Mutating a minibinder against a Bacillaceae thioredoxin family protein

Target sequence: MSIHNIHTTSDLNEFVEKHHVALVYLSKENCSVCHALWPKVEEQLIHYPFISTAYVHLDDAEAVPSQYEVFTVPTILIFVKGREWYRASRFIRMEELQRQFEQLKKA

Starting binder, 68 residues: MSRRLRRKFRRLYNILANLYREHGVDEYGIDELREAMEFYSEEADDDNEDYYDLFLAEVMEAIRKVLQ

Here is the predicted structure of the unmutated complex.
Amino acid sequence: MSIHNIHTTSDLNEFVEKHHVALVYLSKENCSVCHALWPKVEEQLIHYPFISTAYVHLDDAEAVPSQYEVFTVPTILIFVKGREWYRASRFIRMEELQRQFEQLKKA
Amino acid sequence: MSRRLRRKFRRLYNILANLYREHGVDEYGIDELREAMEFYSEEADDDNEDYYDLFLAEVMEAIRKVLQ
């Protein structure tokens, strides 16, 4: 599984348009829960290789919050064919996230 | 969730809530902490302490910010 590290809004926009199913993980360096949650999400993603994954470093990507309407971290966005399909912010239920991954198999 | 796991969540909550009060953090900040504890404890399971780990991460970050 290959994780795309994104540091600019332009690279994120390109990533979302380029990949059929795109998961976007939005994080900041000083977000402890972001760092604790990521390995748990990453472990689930191992079983869904069709999901292209971007880890967005918001400290470097100042326009992303306003453009994608992201107000808190951690935030997970999922895009299908360049259109937002799902989002979860702040309090993320890992079991619900897994159900979303299963639904994407059928999409 | 077991009584033991519930006690672990409550202990972390109490530690930070006491620190908040000592440092003059307002009732809104304490309410946010309560919301976090309620979410993570509701989702936690004795066989999977992932949500306790997440709550611990939130508490440690909050402690750093208060003591900064």
């Amino acid at each position: 599984m290959s994780i795309h590290n994104i540091h600019t809004t332009s690279d994120l926009n390109e990533f979302v348009e380029k990949h059929h199913v795109a998961l976007v993980y939005l994080s900041k360096e000083n977000c402890s829960v972001c760092h604790a949650l990521w390995p748990k999400v990453e472990e689930q993603l191992i079983h869904y290789p069709f999901i292209s994954t971007a880890y967005v470093h918001l400290d470097d990507a100042e326009a992303v919050p306003s453009q994608y309407e992201v107000f808190t971290v951690p935030t997970i966005l999922i895009f299908v064919k360049g259109r937002e399909w799902y989002r979860a912010s702040r309090f993320i239920r890992m079991e619900e996230l897994q159900r979303q991954f299963e639904q994407l198999k059928k999409a | 969730m077991s009584r033991r796991l519930r006690r672990k969540f409550r202990r972390l909550y109490n530690i930070l809530a006491n620190l908040y009060r000592e440092h003059g953090v307002d009732e809104y900040g304490i309410d946010e902490l309560r919301e976090a504890m309620e979410f993570y404890s509701e989702e936690a399971d004795d066989d999977n302490e992932d949500y306790y780990d997440l709550f611990l991460a939130e508490v440690m970050e909050a402690i750093r910010k208060v003591l900064q």

The site on the target includes helical residues S32, V33, H35, A36, L37, K40, M94 and E95, and loop residues N30 and R90 to R93. Binder helix 2 starts against the loop around target F91, and helix 3 runs from target M94 and K40 toward S32. All structures and changes in binding here are computed, not measured. Each trial mutates the running best, initially the starting binder, and is compared with it.

Trial 1. D50→N + A57→E + E61→M, all in helix 3. D50 forms a salt bridge with target K40 and touches M94, while A57 and E61 lie against target S32, with E61 hydrogen-bonding to its backbone. Our model suggests that these mutations greatly hinder recognition. No reliable pose emerges. Lost polar contacts and crowding at position 57 are both possible causes.

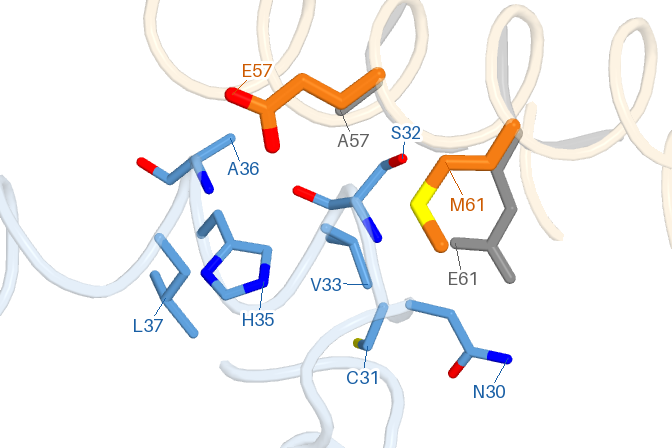
A57→E and E61→M overlaid on the earlier pose near target S32 and A36, with old side chains gray, new ones orange and target residues blue. Dashes in these pictures mark polar contacts in a single prediction; some don't hold up in repeat predictions, and the text doesn't count them.

Trial 2. E35→D + Y40→A. Both helix 2 residues rest on target F91. The predicted verdict is strongly detrimental, and the binder's placement is uncertain. Both side chains shorten, probably leaving the F91 ring poorly covered.

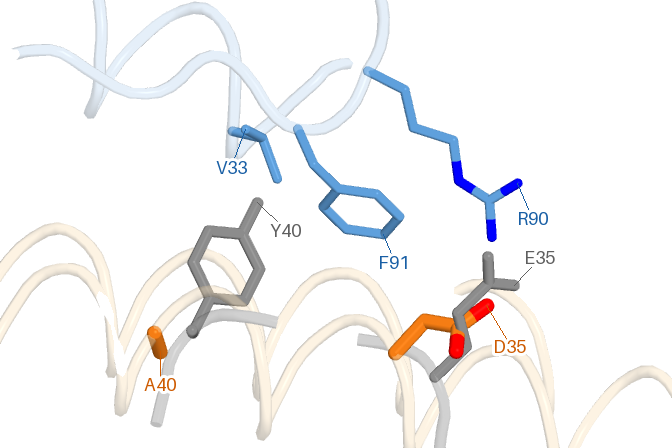
E35→D and Y40→A with target V33, R90 and F91.

Trial 3. I30→A + E49→L + E58→F. Only E58, in helix 3, has steady target contacts, touching V33 and pairing with R90. Predicted binding is improved, and this becomes the running best. F58 only grazes target V33, but binder E35 takes over the R90 salt bridge, E61 meets target C31, and R64 hydrogen-bonds to the target N30 backbone. The gain may come from this resettling, though no single mutation can be credited.

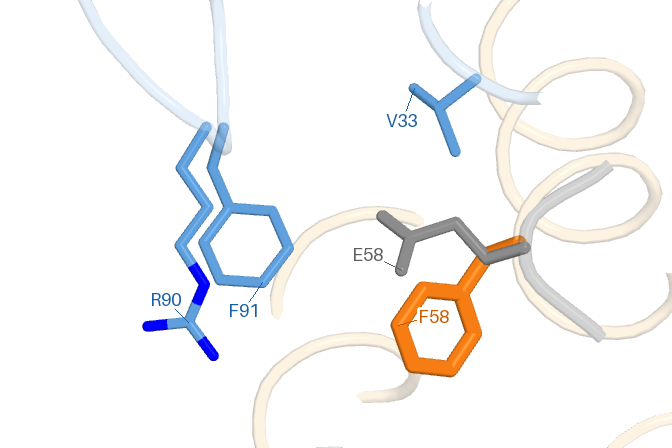
E58→F with target V33, R90 and F91.

Trial 4. E43→I + L54→E. E43, in helix 2, forms a salt bridge with target R93; L54, in helix 3, nestles against target A36, L37 and K40. The modelled grip loosens sharply, leaving no dependable pose. A charge pair is gone, and a carboxylate probably suits the largely nonpolar surface under position 54 poorly.

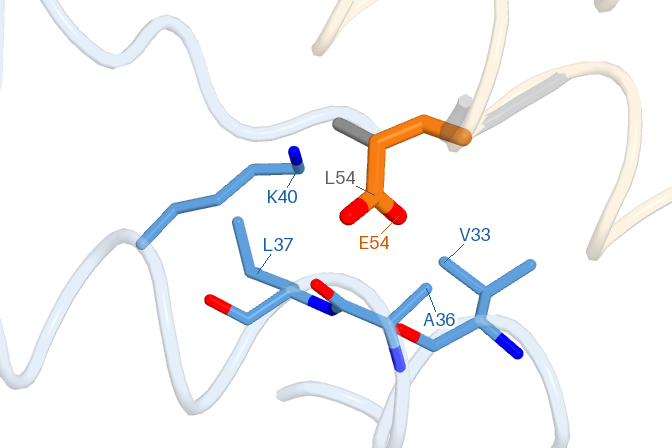
L54→E overlaid on the earlier pose, with target A36, L37 and K40.

Trial 5. F39→E + L54→A. F39, in helix 2, spans target F91, I92 and R93, and L54 covers target A36, L37 and K40. The computed complex seems far more loosely bound, with no settled arrangement. Each helix gives up a large hydrophobic side chain, which likely leaves too little nonpolar surface to bury.

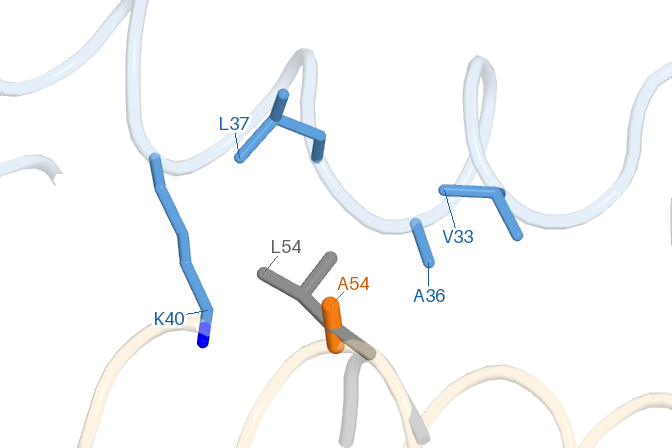
L54→A with target V33, A36, L37 and K40.

Trial 6. E43→R + E61→W. E43 pairs with target R93, and E61 contacts target C31 and S32. So mutated, the binder is expected to bind more strongly, and it becomes the running best. W61 lies on target S32 and H35. Helix 3 adjusts: A57 moves from target S32 to A36, F58 reaches S32 and K65 reaches N30, while D50 and L54 lose some packing. The broad indole plausibly supplies the gain, since R43 now faces a like charge in target R93, but neither mutation is tested alone.

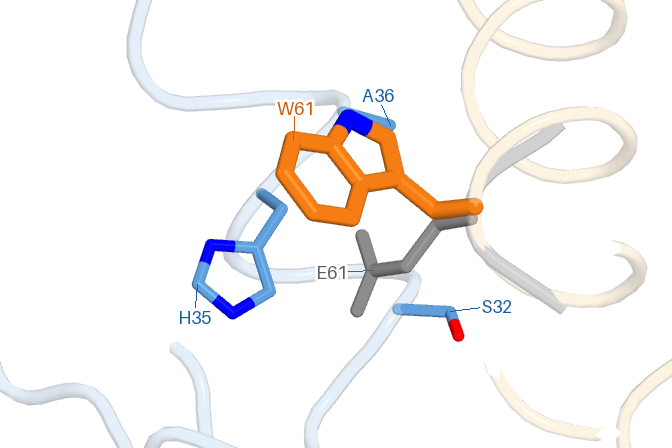
E61→W with target S32, H35 and A36, the old binder overlaid on the new pose.

Trial 7. M60→E + R64→E. Neither helix 3 residue has a steady target contact in the running best. The model suggests that the pair severely hinders recognition. Neither glutamate engages the target, and binder A57 and K65 lose their packing on target A36 and N30. The contacts do not explain so large an effect; added negative charge may unsettle this end of the helix.

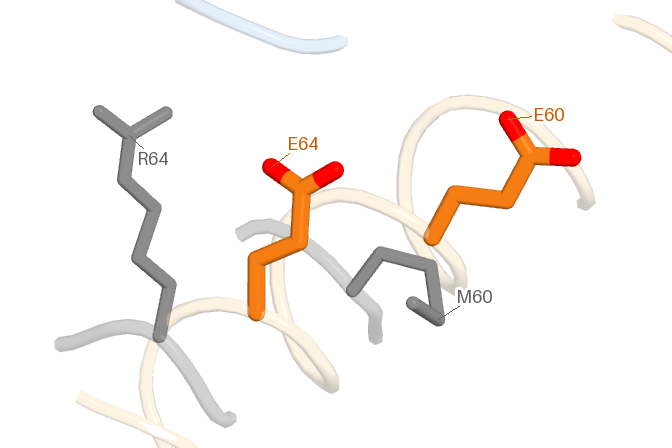
M60→E and R64→E, with no target residue close enough to draw.

Trial 8. Y40→F + A57→S + K65→R. Y40 touches target F91, A57 touches target A36, and K65 lies on target N30 and hydrogen-bonds to its backbone. The computed verdict is heavily detrimental. F40 and S57 keep their partners, and R65 keeps the hydrogen bond without the packing. Binder W61 gains target A36, but F39 loses target I92 and R93, and D50 loses its salt bridge to target K40. These conservative changes seem to disturb the wider fit.

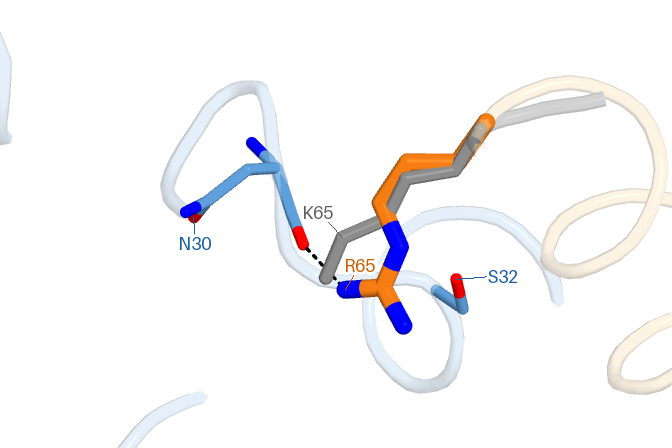
K65→R with target N30 and S32.

Trial 9. F58→Y + W61→E + K65→E. These helix 3 residues contact target S32 and V33, S32 and H35, and N30, respectively. Binding is predicted to be impaired. Y58 only brushes target V33, E61 regains its hydrogen bond to the target S32 backbone but misses H35, and E65 has no steady partner. Although D50 and L54 recover some packing, this stretch of the target appears to prefer the aromatic cover and the lysine.

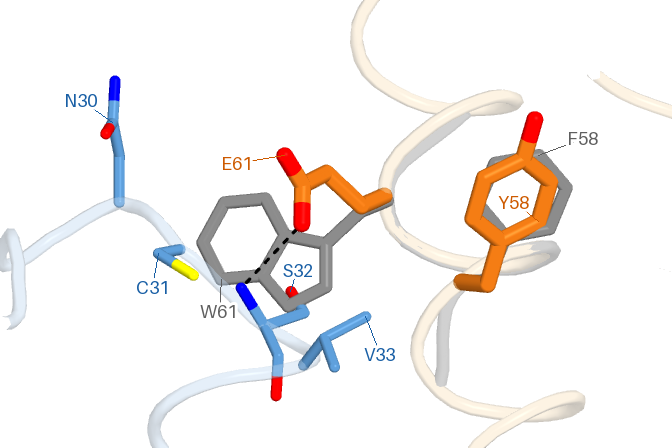
W61→E and F58→Y with target N30, S32 and V33, the old binder overlaid on the new pose.

Trial 10. E35→V + A57→M. E35 rests on target F91, and A57 sits against target A36. The predicted grip becomes much looser, and no trustworthy pose is found. Methionine may be too long for a close approach between helices, and the shorter, branched valine may fit F91 poorly.

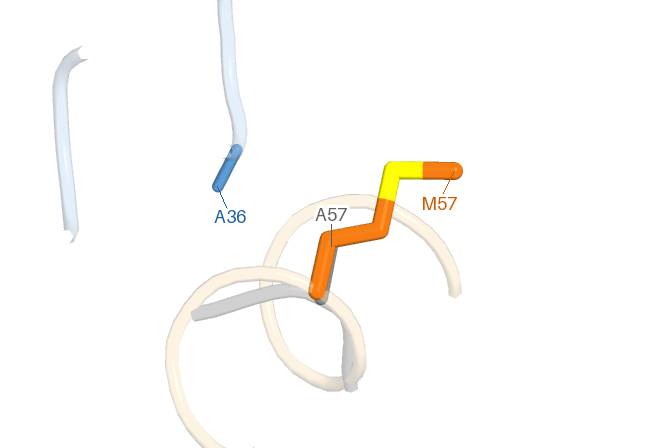
A57→M overlaid on the earlier pose, with target A36.

Trial 11. E32→F + R43→N + Y51→L. E32, in helix 2, forms a salt bridge with target R90, and R43 is near target R93. Y51, in helix 3, lies on target M94 and E95, hydrogen-bonding to the M94 backbone and to E95. The modelled complex seems much more loosely bound, and its geometry is unresolved. Removing polar contacts from both helices likely outweighs any relief of repulsion at position 43.

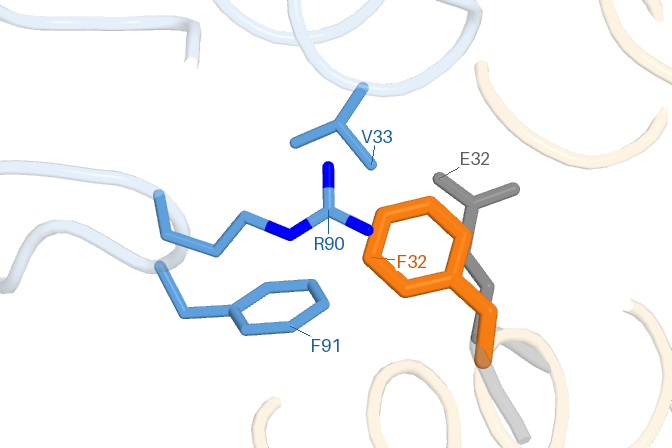
E32→F overlaid on the earlier pose, with target V33, R90 and F91.

Trial 12. R43→K + L54→R. R43 neighbors target R93, and L54 leans on target L37 and K40. This variant is expected to bind far less strongly and has no reliable pose. Position 43 keeps its charge, so suspicion falls on R54, which would put a bulky cation on a hydrophobic patch beside a target lysine.

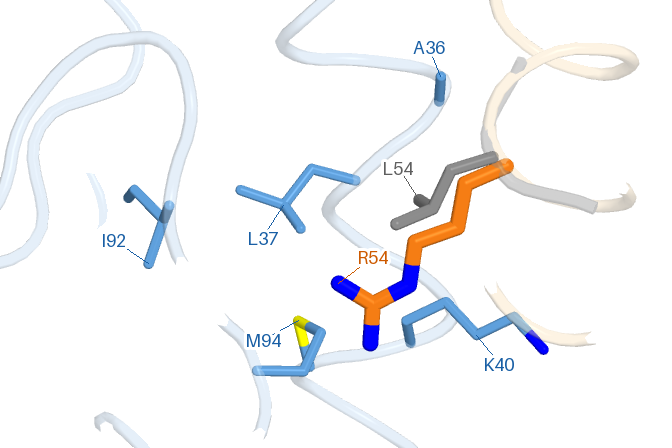
L54→R overlaid on the earlier pose, with target L37, K40 and M94.

Trial 13. F39→L + R43→E + A62→I. F39 covers target F91 to R93, R43 is close to R93, and A62, in helix 3, grazes target S32. Our model suggests that recognition suffers greatly, with no clear placement of the binder. Glutamate at 43 was compatible with earlier poses, so the lost ring at 39 or added bulk at 62 is the likelier cause.

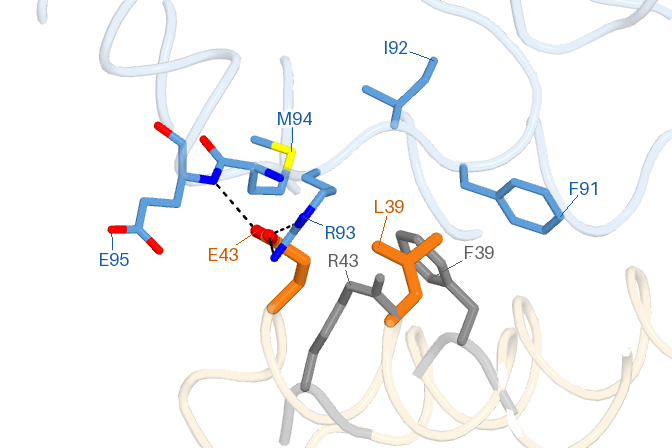
F39→L and R43→E with target F91, I92, R93 and E95.

Trial 14. F39→I + Y40→W + Y51→F. F39 and Y40 share target F91, and Y51 hydrogen-bonds to target M94 and E95. The predicted verdict is strongly detrimental, and the pose is indeterminate. All three stay hydrophobic, which suggests that shape around F91, the Y51 hydroxyl, or both matter beyond hydrophobicity.

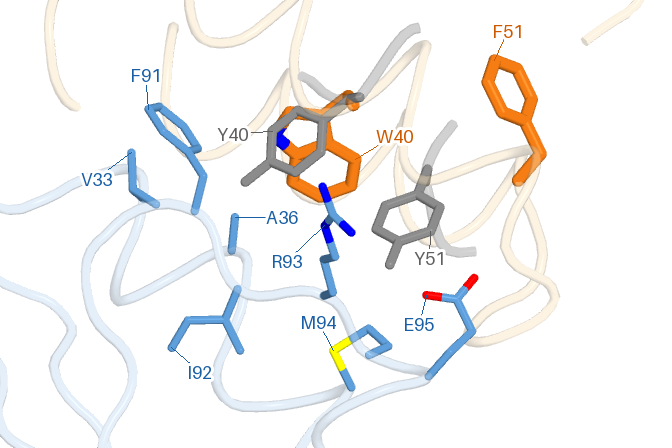
Y51→F and Y40→W overlaid on the earlier pose, with target F91, M94 and E95.

Trial 15. L56→R + M60→E. Neither helix 3 residue steadily contacts the target. Computed binding is improved, and the variant becomes the running best. The new side chains also make no steady target contact, but the binder A62 backbone gains a hydrogen bond to target S32. One turn apart, R56 and E60 could pair and steady the helix. M60→E also appears in trial 7, so that loss probably reflects R64→E or the combined negative charge.

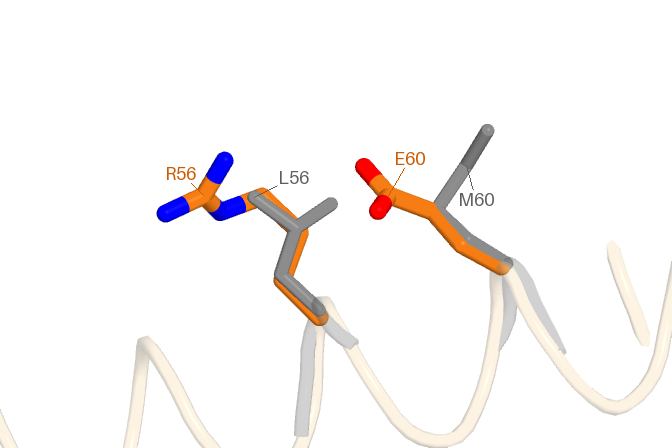
L56→R and M60→E, with no target residue close enough to draw.

Trial 16. A36→Y + D53→W + F58→W. Binder A36 touches target F91, D53 pairs with target K40, and F58 lies on target S32 and V33. The modelled grip loosens greatly, and the pose shifts. Y36 reaches target R90 and F91, W53 has no steady partner, and W58 keeps only V33. Despite some new contacts, binder Y28 loses its hydrogen bond to target R90, and F39 loses target I92. The larger rings probably displace the binder, besides costing a K40 salt bridge.

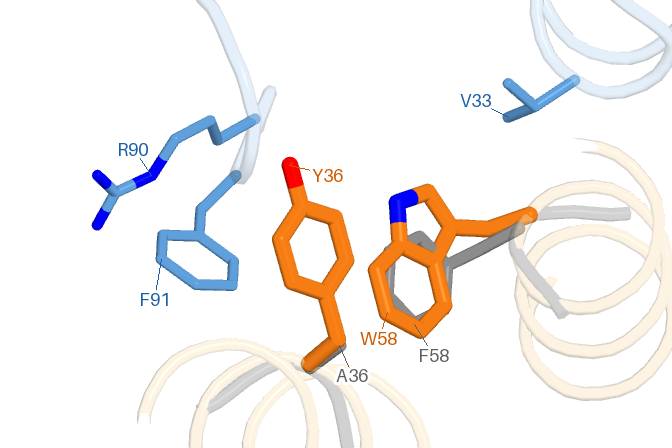
F58→W and A36→Y with target V33, R90 and F91, the old binder overlaid on the new pose.

Trial 17. Y40→F + D50→P. Y40 rests on target F91, and D50 pairs with target K40. The predicted complex seems far more loosely bound. F40 still meets F91, but P50 has no steady contact. Binder E35 replaces Y28 and E32 at target R90, and K65 loses its hydrogen bond to target N30. The missing salt bridge or proline's rigid backbone may be responsible, though Y40→F, shared with trial 8, cannot be cleared.

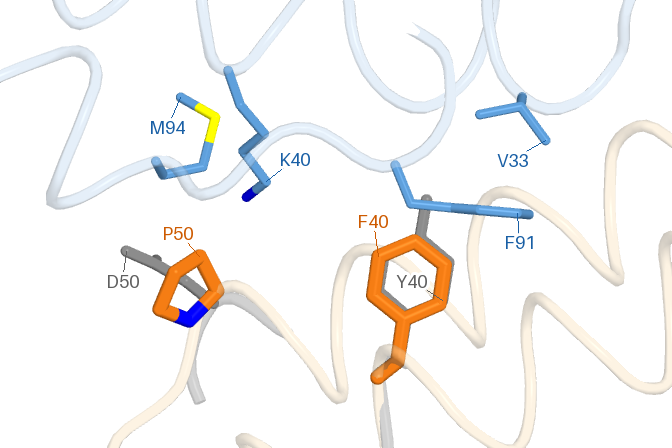
Y40→F and D50→P with target K40, F91 and M94.

The best design overall comes from trial 15 and carries I30→A + E43→R + E49→L + L56→R + E58→F + M60→E + E61→W. It is predicted to bind far better than the start, and its interface is modelled with confidence.

Final sequence: MSRRLRRKFRRLYNILANLYREHGVDEYGADELREAMEFYSERADDDNLDYYDLFRAFVEWAIRKVLQ

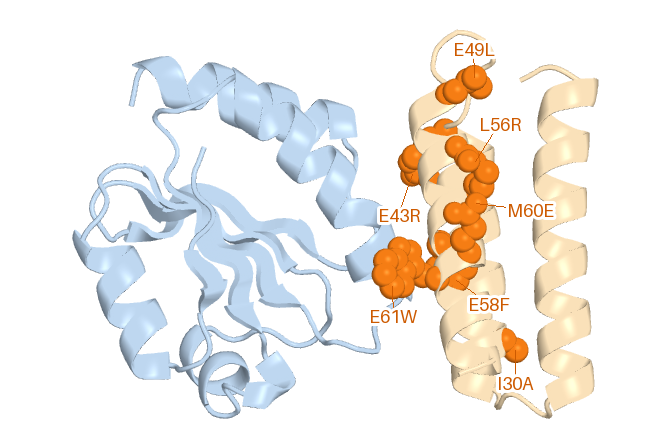
The final complex, target pale blue and binder pale orange, with side chains that differ from the start as orange spheres.

Because the mutations come in groups, preferences at single positions are inferences. On helix 2, the predictions favor aromatic F39 and Y40 around target F91, supported by E35 and a small A36, with Y28 and E32 making polar contacts to target R90. A salt bridge from position 43 to target R93 appears dispensable.

On helix 3, they favor acidic D50 and D53 beside target K40, tyrosine at 51 for hydrogen bonds to target M94 and E95, and leucine at 54 against target L37. Small alanines suit 57 and 62, where the helix approaches target A36 and S32. Aromatic F58 and W61 cover target S32, V33 and H35, and K65 reaches target N30. Off the interface, the R56 and E60 pair is favored.

The predictions disfavor charging or shortening position 54, removing the ring at 39 or the hydroxyl at 51, adding bulk at 36, 57 or 62, giving up the acids facing target K40, and placing glutamate at 64 or 65.